Molecular recognition at a β-strand of lipoprotein LppU

Lipoprotein LppU from Mycobacteroides saopaulense posed a problem of mixed chemistry. The site centred on a β-strand bearing arginines and tyrosines, flanked by prolines and scattered charges. A partner had to satisfy backbone hydrogen bonds, cover nonpolar surface and accommodate charged groups within the same small area.

Target sequence: MESELRQFEIAEDINPIGEDDAPIGGCVHMAGAPSNPSFRTVGCETPEANYRVIQRVNMPNECVPDADRRYYRNTQGNAFTACLDYAWNESTCISMAKPIPQKVLCTDTSALNRERPLEIRTNVTDVASCPSGGFRHPVRRFTVCTQTQK

Starting sequence of the 68-residue minibinder: VPYDLEAMSEAELKALLERLGEEMEEADDEDEFLELEGLAEEVIRHIPPNSTDFSYAPPPRNGRWRRR

The predicted pose of the binder on its target:
């Protein structure tokens, strides 16, 4: 599953600012408030990794339109935006809760709106064919089918 | 009523950005969301580059959990 997601990274027109903090193909843990969130590069196998960096641009509106999330940082005039997809893997769920979805055990009933990834469908741009819904990416043309945990 | 971003302080711009994020979270219409997003980006462009370090994770364009 994780290796299949790498084909949807965008290597064209990449902002060199932020390479150390948001390398394309790297994973991150993003948490806290939408204003000034924590954002930290982690190994993609790390349980807390909730996003993958799929593109790095200047302003958030330059991200591919179907990116799952965007993270803007300006450090003394050195600005970048990390364009992010959810870091899906088979062993964990993502709790789709505000302000920033977090990785959780799929059995953690204390977490809301837990989504388990079922499969990645290439060239599928809607969720109609997913058994239980999912997350569509109409520009990069793939859909992640998921199942909401009870 | 348009905002006069050039007349706003750094603190006012950051407060506006936070309010715009809340409005984006509640937008039901894609055109409304994109309009708010565009304004939020103009707000970011007016925040002085030499200010304290600044970061921001705007609401996702694809708010799928709202529709499940």
């Amino acid at each position: 599953m994780e290796s299949e997601l790498r084909q949807f990274e965008i290597a064209e027109d990449i902002n060199p600012i932020g390479e150390d903090d948001a390398p394309i193909g790297g994973c991150v843990h993003m948490a806290g408030a939408p204003s000034n969130p924590s954002f930290r590069t982690v190994g993609c196998e790390t349980p807390e990794a909730n996003y993958r960096v799929i593109q790095r641009v200047n302003m958030p509106n330059e991200c591919v339109p179907d990116a799952d999330r965007r993270y803007y940082r300006n450090t003394q005039g050195n600005a970048f935006t990390a364009c992010l997809d959810y870091a899906w893997n088979e062993s964990t769920c993502i709790s789709m809760a505000k302000p920033i979805p977090q990785k959780v055990l799929c059995t953690d009933t204390s977490a809301l709106n837990r989504e388990r990834p079922l499969e990645i469908r290439t060239n599928v741009t809607d969720v109609a064919s997913c058994p239980s819904g999912g997350f569509r990416h109409p520009v990069r043309r793939f859909t992640v089918c998921t199942q909401t945990q009870k | 009523v348009p905002y006069d971003l050039e007349a706003m302080s750094e603190a006012e711009l950051k407060a506006l950005l936070e309010r715009l994020g809340e409005e984006m979270e509640e937008a039901d219409d894609e055109d409304e969301f994109l309009e708010l997003e565009g304004l939020a980006e103009e707000v970011i462009r007016h925040i002085p580059p030499n200010s304290t370090d600044f970061s921001y994770a705007p609401p996702p364009r694809n708010g799928r959990w709202r529709r499940r």

All complexes described here were computer models, and the binding outcomes were predicted from them rather than measured.

In the starting design, the binder's short strand, Phe54 to Ala57, paired with the target's backbone at Tyr72 and Asn74. Its second helix laid Glu41 and Ile44 against the region around target Met59, and a tail rich in proline and arginine ran past target Arg69 and Arg70. Each variant was compared with the working design, the best found up to that point, and all mutations were in the binder.

The first variant, P58W/P60Y, was expected to reduce affinity. Trp58 reached target Pro60 and gained a backbone hydrogen bond with Arg70, while Tyr60 left target Arg69 for Pro65, Asp66 and Arg70. Binder Glu41 lost its contact with target Pro60. The large rings may have competed with the helix for space, although neither was tested alone.

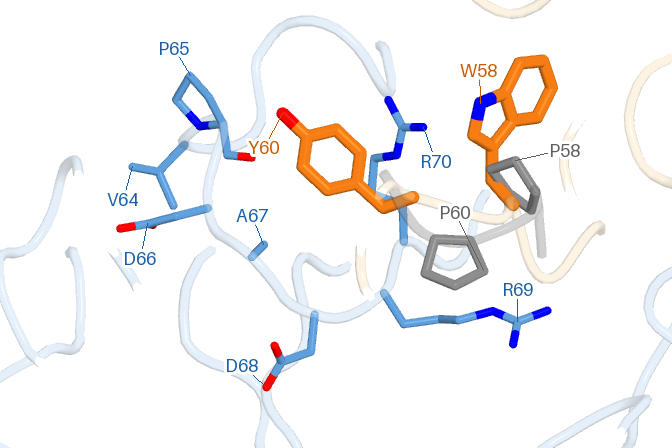
P58W/P60Y near target Pro65, Asp66, Arg69 and Arg70, with old side chains in gray, new ones in orange and target residues in blue. These views use one predicted model apiece and draw its polar contacts as dashes; some don't hold up in repeat predictions, and the text doesn't count them.

D53F ranked lower than the working design. The aspartate had rested on target Thr75, whereas the phenylalanine lay against Asn36, Tyr71 and Arg73. The binder shifted, and its Glu41 lost hold of target Pro60 and Asn61. Seating the ring apparently came at the expense of the helix contacts.

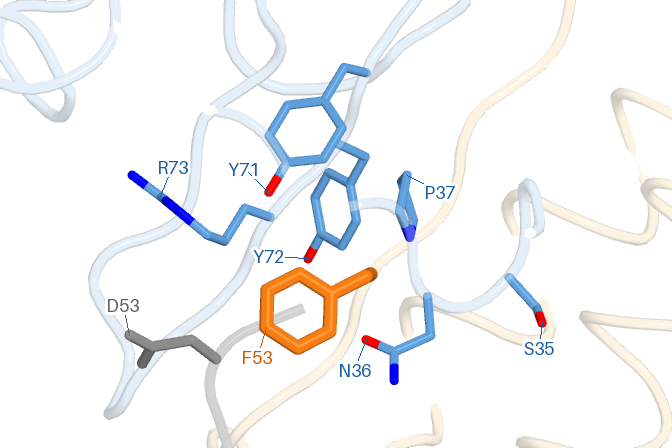
D53F beside target Asn36, Tyr71 and Arg73, with the old binder superposed on the new pose.

Predicted affinity fell with E37A/S51A/D53V/P58K. Ala37 and Ala51 made little or no contact, and Lys58 formed a salt bridge with target Asp68. Val53 moved to much the same patch as Phe53 had, and the binder again shifted, with its Thr52 replacing Phe54 as the backbone partner of target Asn74. A hydrophobic residue at position 53 may therefore have drawn the strand out of register.

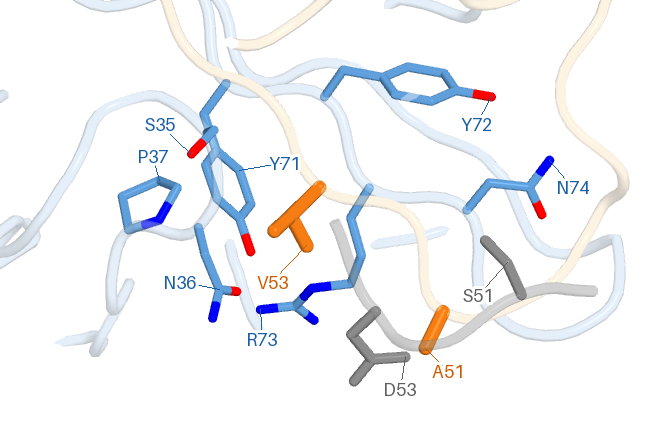
S51A and D53V near target Asn36, Pro37, Tyr71, Arg73 and Asn74, with the old binder superposed on the new pose.

R64M left the ranking essentially unchanged and was not kept. The arginine had only grazed target Gly134 to Arg136, and the methionine grazed Arg136, so there seemed to be little interaction to lose.

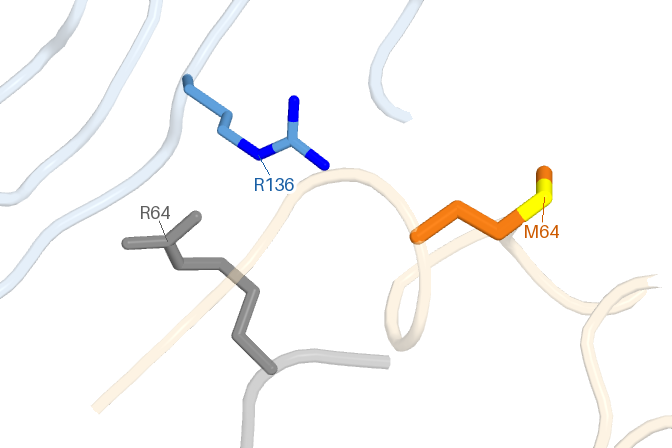
R64M near target Arg136, with the old binder overlaid on the new pose.

For N50S/F54M/S55V/P59M, a large reduction in affinity was expected. Ser50 remained peripheral, Met54 kept the contacts of the phenylalanine, and Met59 settled against target Arg69. Val55 still lay on target Tyr71 and Arg73 but lacked the hydrogen bonds that serine had made with Asn36. Losing a polar group there may have mattered, though the four effects could not be separated.

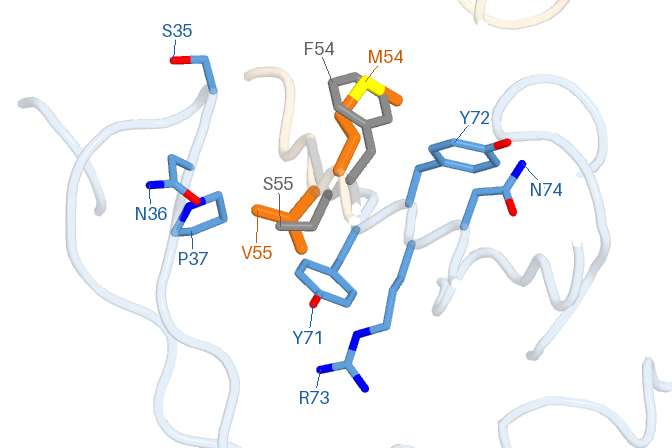
F54M and S55V beside target Asn36, Pro37 and Tyr71 to Asn74.

A57L ranked lower. Alanine had fitted against target Met30 while its backbone bonded to Pro34 and Arg69. Leucine gave up all of this and only brushed target Pro60 and Arg70. The binder moved, and its neighbouring Ser55 and Pro58 also lost backbone hydrogen bonds, suggesting that the space was too tight for a large side chain.

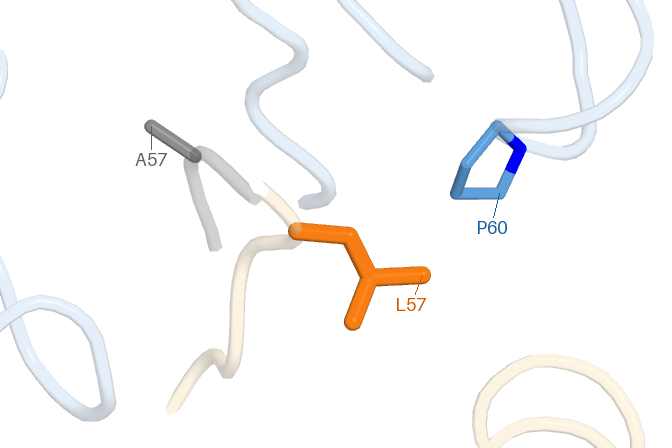
A57L near target Pro60, with the old binder superposed on the new pose.

The variant F33Y/E37P/P58E/P59I ranked far below the working design. Glu58 gained both a salt bridge and a backbone hydrogen bond with target Arg70, while the other new residues made marginal contact at most. Binder Glu41 lost target Pro60. Pro37 lay within the second helix, where proline would interrupt backbone hydrogen bonding, so distortion of the binder was a plausible cause.

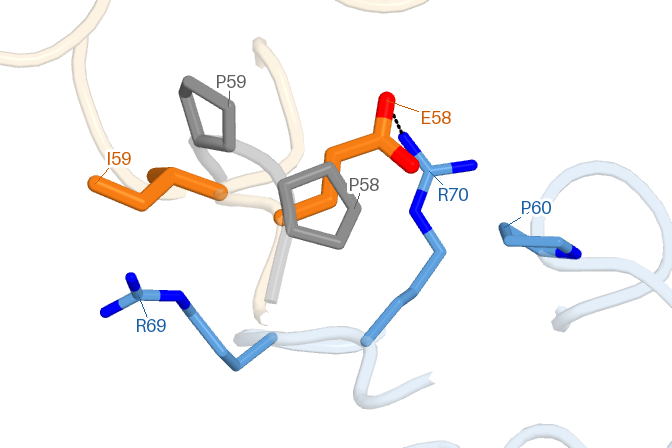
P58E and P59I beside target Pro60, Arg69 and Arg70.

I44V/N50S/Y56V/R61Q was expected to reduce affinity sharply, and the variant could not be placed reliably on the target. In the working design, Ile44 had covered target Met59 and Tyr72, Tyr56 had paired with the Tyr72 backbone, Arg61 had lain against Arg70, and Asn50 had been peripheral. Shrinking two residues around target Tyr72 may have undermined the interface, but there were no dependable new contacts to confirm this.

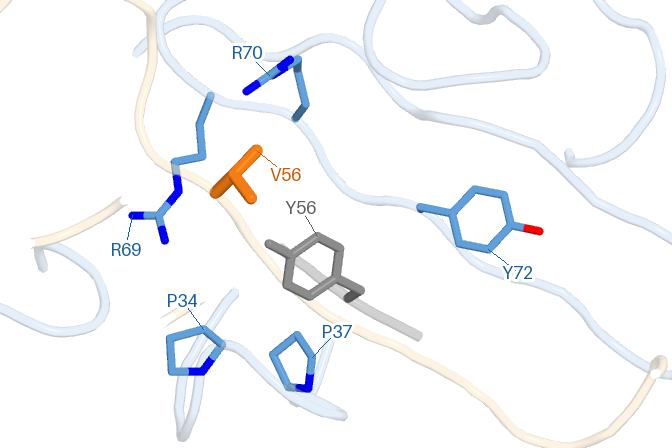
Y56V near target Pro34, Pro37, Arg70 and Tyr72, with the variant laid onto the earlier design's pose.

A lower rank followed S51N/W65F. Asn51 stayed at the margin, while Phe65 lay on target Val127 instead of Met96, where the tryptophan had been. The binder shifted, its Asp53 left target Thr75, and Thr52 again took over the pairing with target Asn74. Strand register could evidently slip without a mutation in the strand itself.

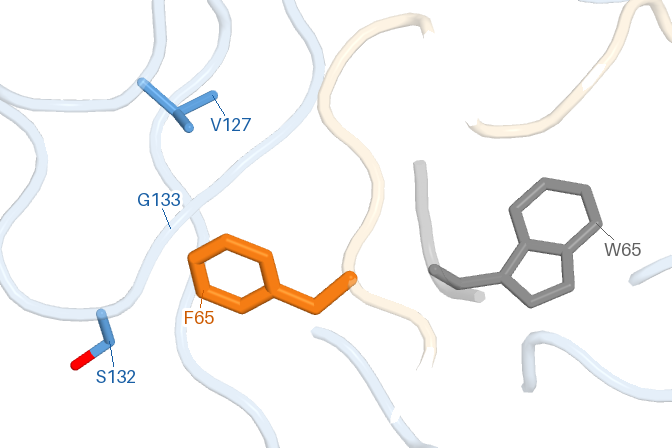
W65F near target Val127, Ser132 and Gly133, with the old binder overlaid on the new pose.

P58I was expected to enhance affinity and became the working design. Isoleucine kept the proline's contacts with target Arg69 and Arg70, reached Pro60, and added a backbone hydrogen bond with Arg70. Binder Tyr56 also settled against target Pro34 and Ser35. Unlike proline, isoleucine had a backbone NH to donate. Trp58 and Glu58 had made that bond too, in lower-ranked variants with other mutations, so the benefit probably came from the bond together with a compact, strand-favoring hydrophobic side chain.

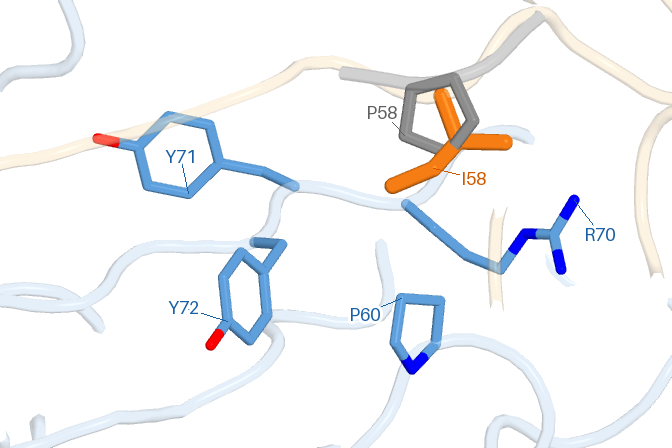
P58I beside target Pro60, Arg70, Tyr71 and Tyr72.

E41F/S55E/P60E/W65R ranked higher still and was carried forward. Phe41 traded the glutamate's hydrogen bonds with target Asn61 for packing across Pro60, Asn61 and Arg70. Glu55 gave up the bonds to target Asn36 but formed one with Tyr71. Glu60, where proline had simply rested on target Arg69, made a salt bridge to it and hydrogen bonds to Tyr51 and Tyr86. Arg65 moved from the target's Met96 region to Val127, Gly134 and Arg136, despite the like charge of the last. The pose shifted, and the binder lost salt bridges from Glu26 and Glu37. The carboxylates seemed well matched to the tyrosine hydroxyls and Arg69, but the gain belonged to the set as a whole.

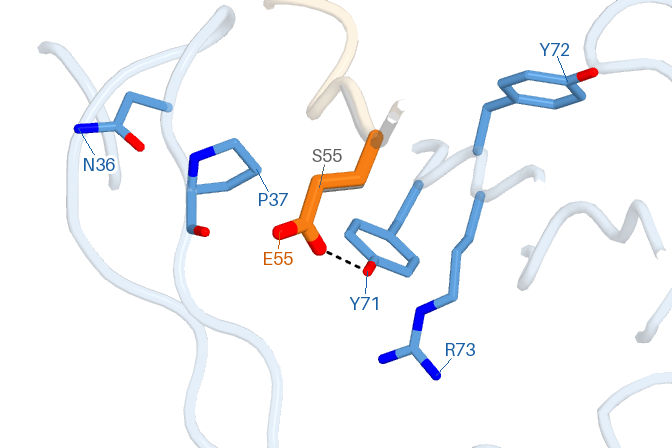
S55E beside target Asn36, Pro37, Tyr71 and Arg73.

With P49I/R66E, affinity was expected to rise, and this variant became the working design. Ile49 preserved the backbone bonds to target Asn74 and Gly77 and added packing on Gly77. Arg66 had made only glancing contact, whereas Glu66 formed a salt bridge with target Arg136, bonded to the Gly134 backbone and covered Val127. Binder Arg64 switched from target Glu115 to Asp68, and Arg65 moved onto Glu115. Better charge matching along the tail was a likely contributor, although the two mutations were not tested apart.

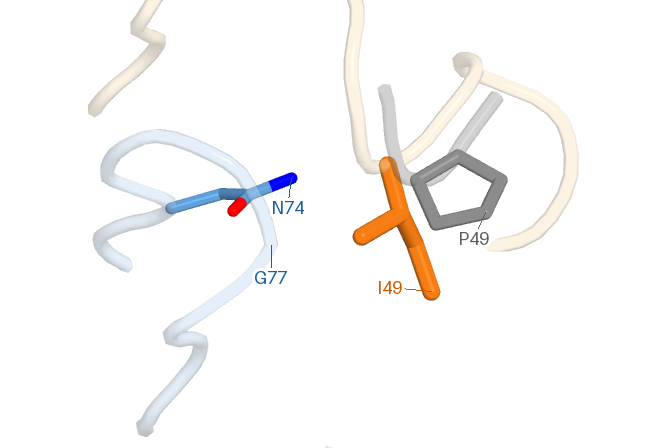
P49I beside target Asn74 and Gly77.

V1P made no appreciable difference to predicted affinity and was set aside. Neither residue at the binder's amino terminus had any lasting contact with the target.

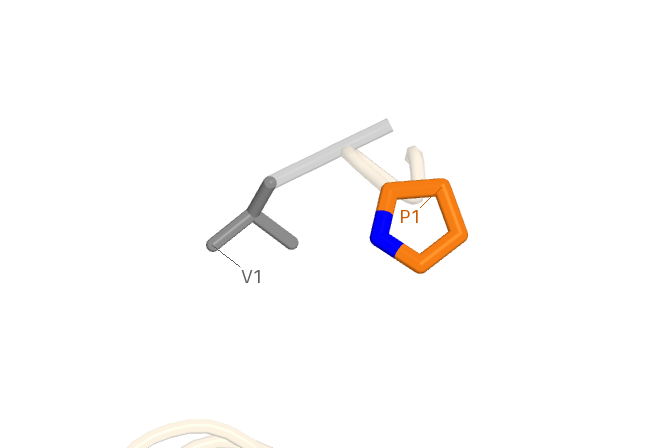
V1P, with the old binder superposed on the new pose and no target residue near enough to be drawn.

E18K ranked level with the working design and was not adopted. Both side chains in the first helix lay against target Ser35, an uncharged neighbour that appeared indifferent to the charge reversal.

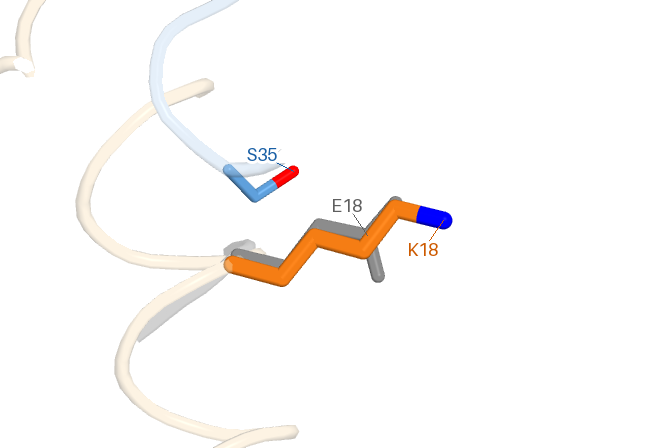
E18K beside target Ser35.

The pair E18K/N50G likewise left the rank about the same, so the working design stood. Lys18 again met target Ser35, and Gly50, like the asparagine, only skimmed the surface. Binder Ile49 lost its backbone bonds to target Asn74 and Gly77 but gained contact with Asn78, suggesting that this loop had more than one acceptable arrangement.

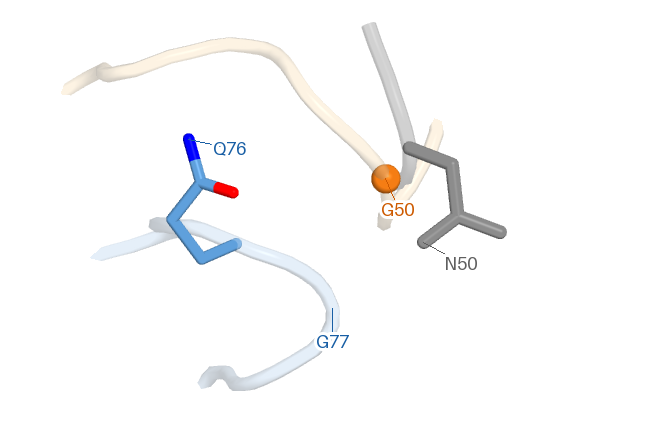
N50G near target Gln76 and Gly77.

A57S/P59F/E66R/R67F was expected to reduce affinity greatly. Ser57 kept the alanine's contacts and added a hydrogen bond to target Arg69. Phe59 lost the proline's packing on target Pro34, and Phe67 remained marginal. Arg66 lost every steady contact the glutamate had made, including the salt bridge to target Arg136. Repulsion between these arginines offered a reasonable, if partial, explanation.

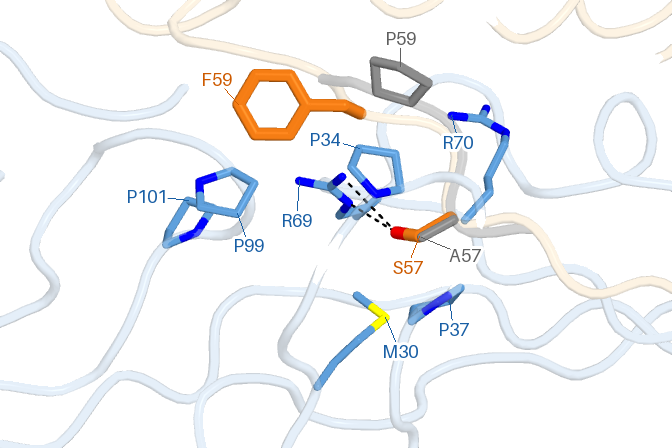
A57S and P59F near target Met30, Pro34, Pro37, Arg69 and Pro99.

F41Y/F54M ranked lower and was discarded. Tyr41 stayed on target Pro60 and Asn61 but no longer reached Arg70, and binder Glu25 lost contact with target Pro34 and Pro99. Met54 again kept the phenylalanine's contacts. The hydroxyl may have displaced the ring at position 41, or the flexible methionine may have covered target Tyr72 less well.

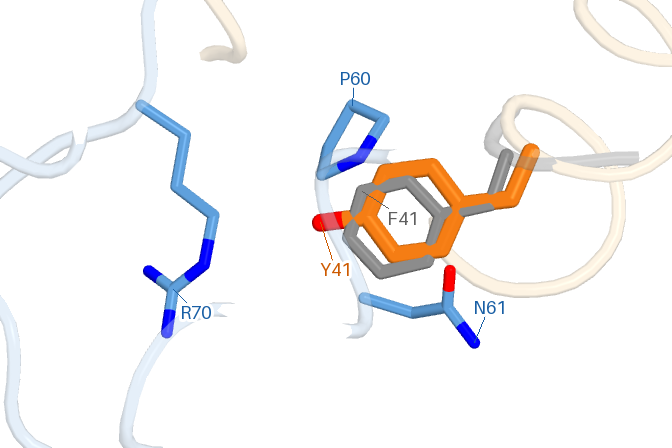
F41Y beside target Pro60, Asn61 and Arg70.

The best design overall carried E41F/P49I/S55E/P58I/P60E/W65R/R66E. It ranked far above the starting design, and its interface was modeled with confidence.

Final sequence: VPYDLEAMSEAELKALLERLGEEMEEADDEDEFLELEGLAFEVIRHIPINSTDFEYAIPERNGRRERR

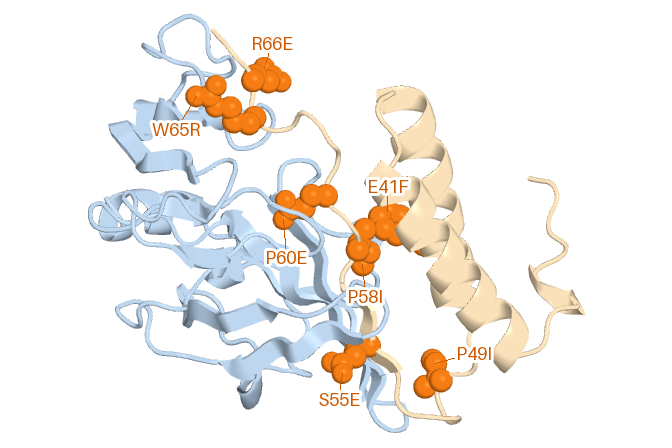
The final complex, with the target in pale blue, the binder in pale orange and side chains that differ from the start as orange spheres.

The predictions favored a binder whose strand paired in register with target Tyr72 and Asn74, extended by a backbone bond from position 58 to target Arg70. Hydrophobic side chains suited the surface formed by target Met59, Pro60 and Tyr72, which was covered by binder Phe41, Ile44, Phe54 and Ile58. Position 57 called for a small residue against target Met30, with Tyr56 and Pro59 nearby on target Pro34. On evidence from combined mutations, the models also favored glutamates at 55, 60 and 66, facing target Tyr71, Arg69 and Arg136 respectively, and arginines at 64 and 65 opposite target Asp68 and Glu115.

The predictions argued most directly against bulk at binder position 57 and a hydrophobic replacement for Asp53. Less certainly, they disfavored proline within the second helix, replacement of Phe54 or Pro59, valines at 44 and 56, and a positive charge at 66. Added contacts were a poor guide on their own, and they often accompanied a lower rank when the strand or helix lost its existing hold.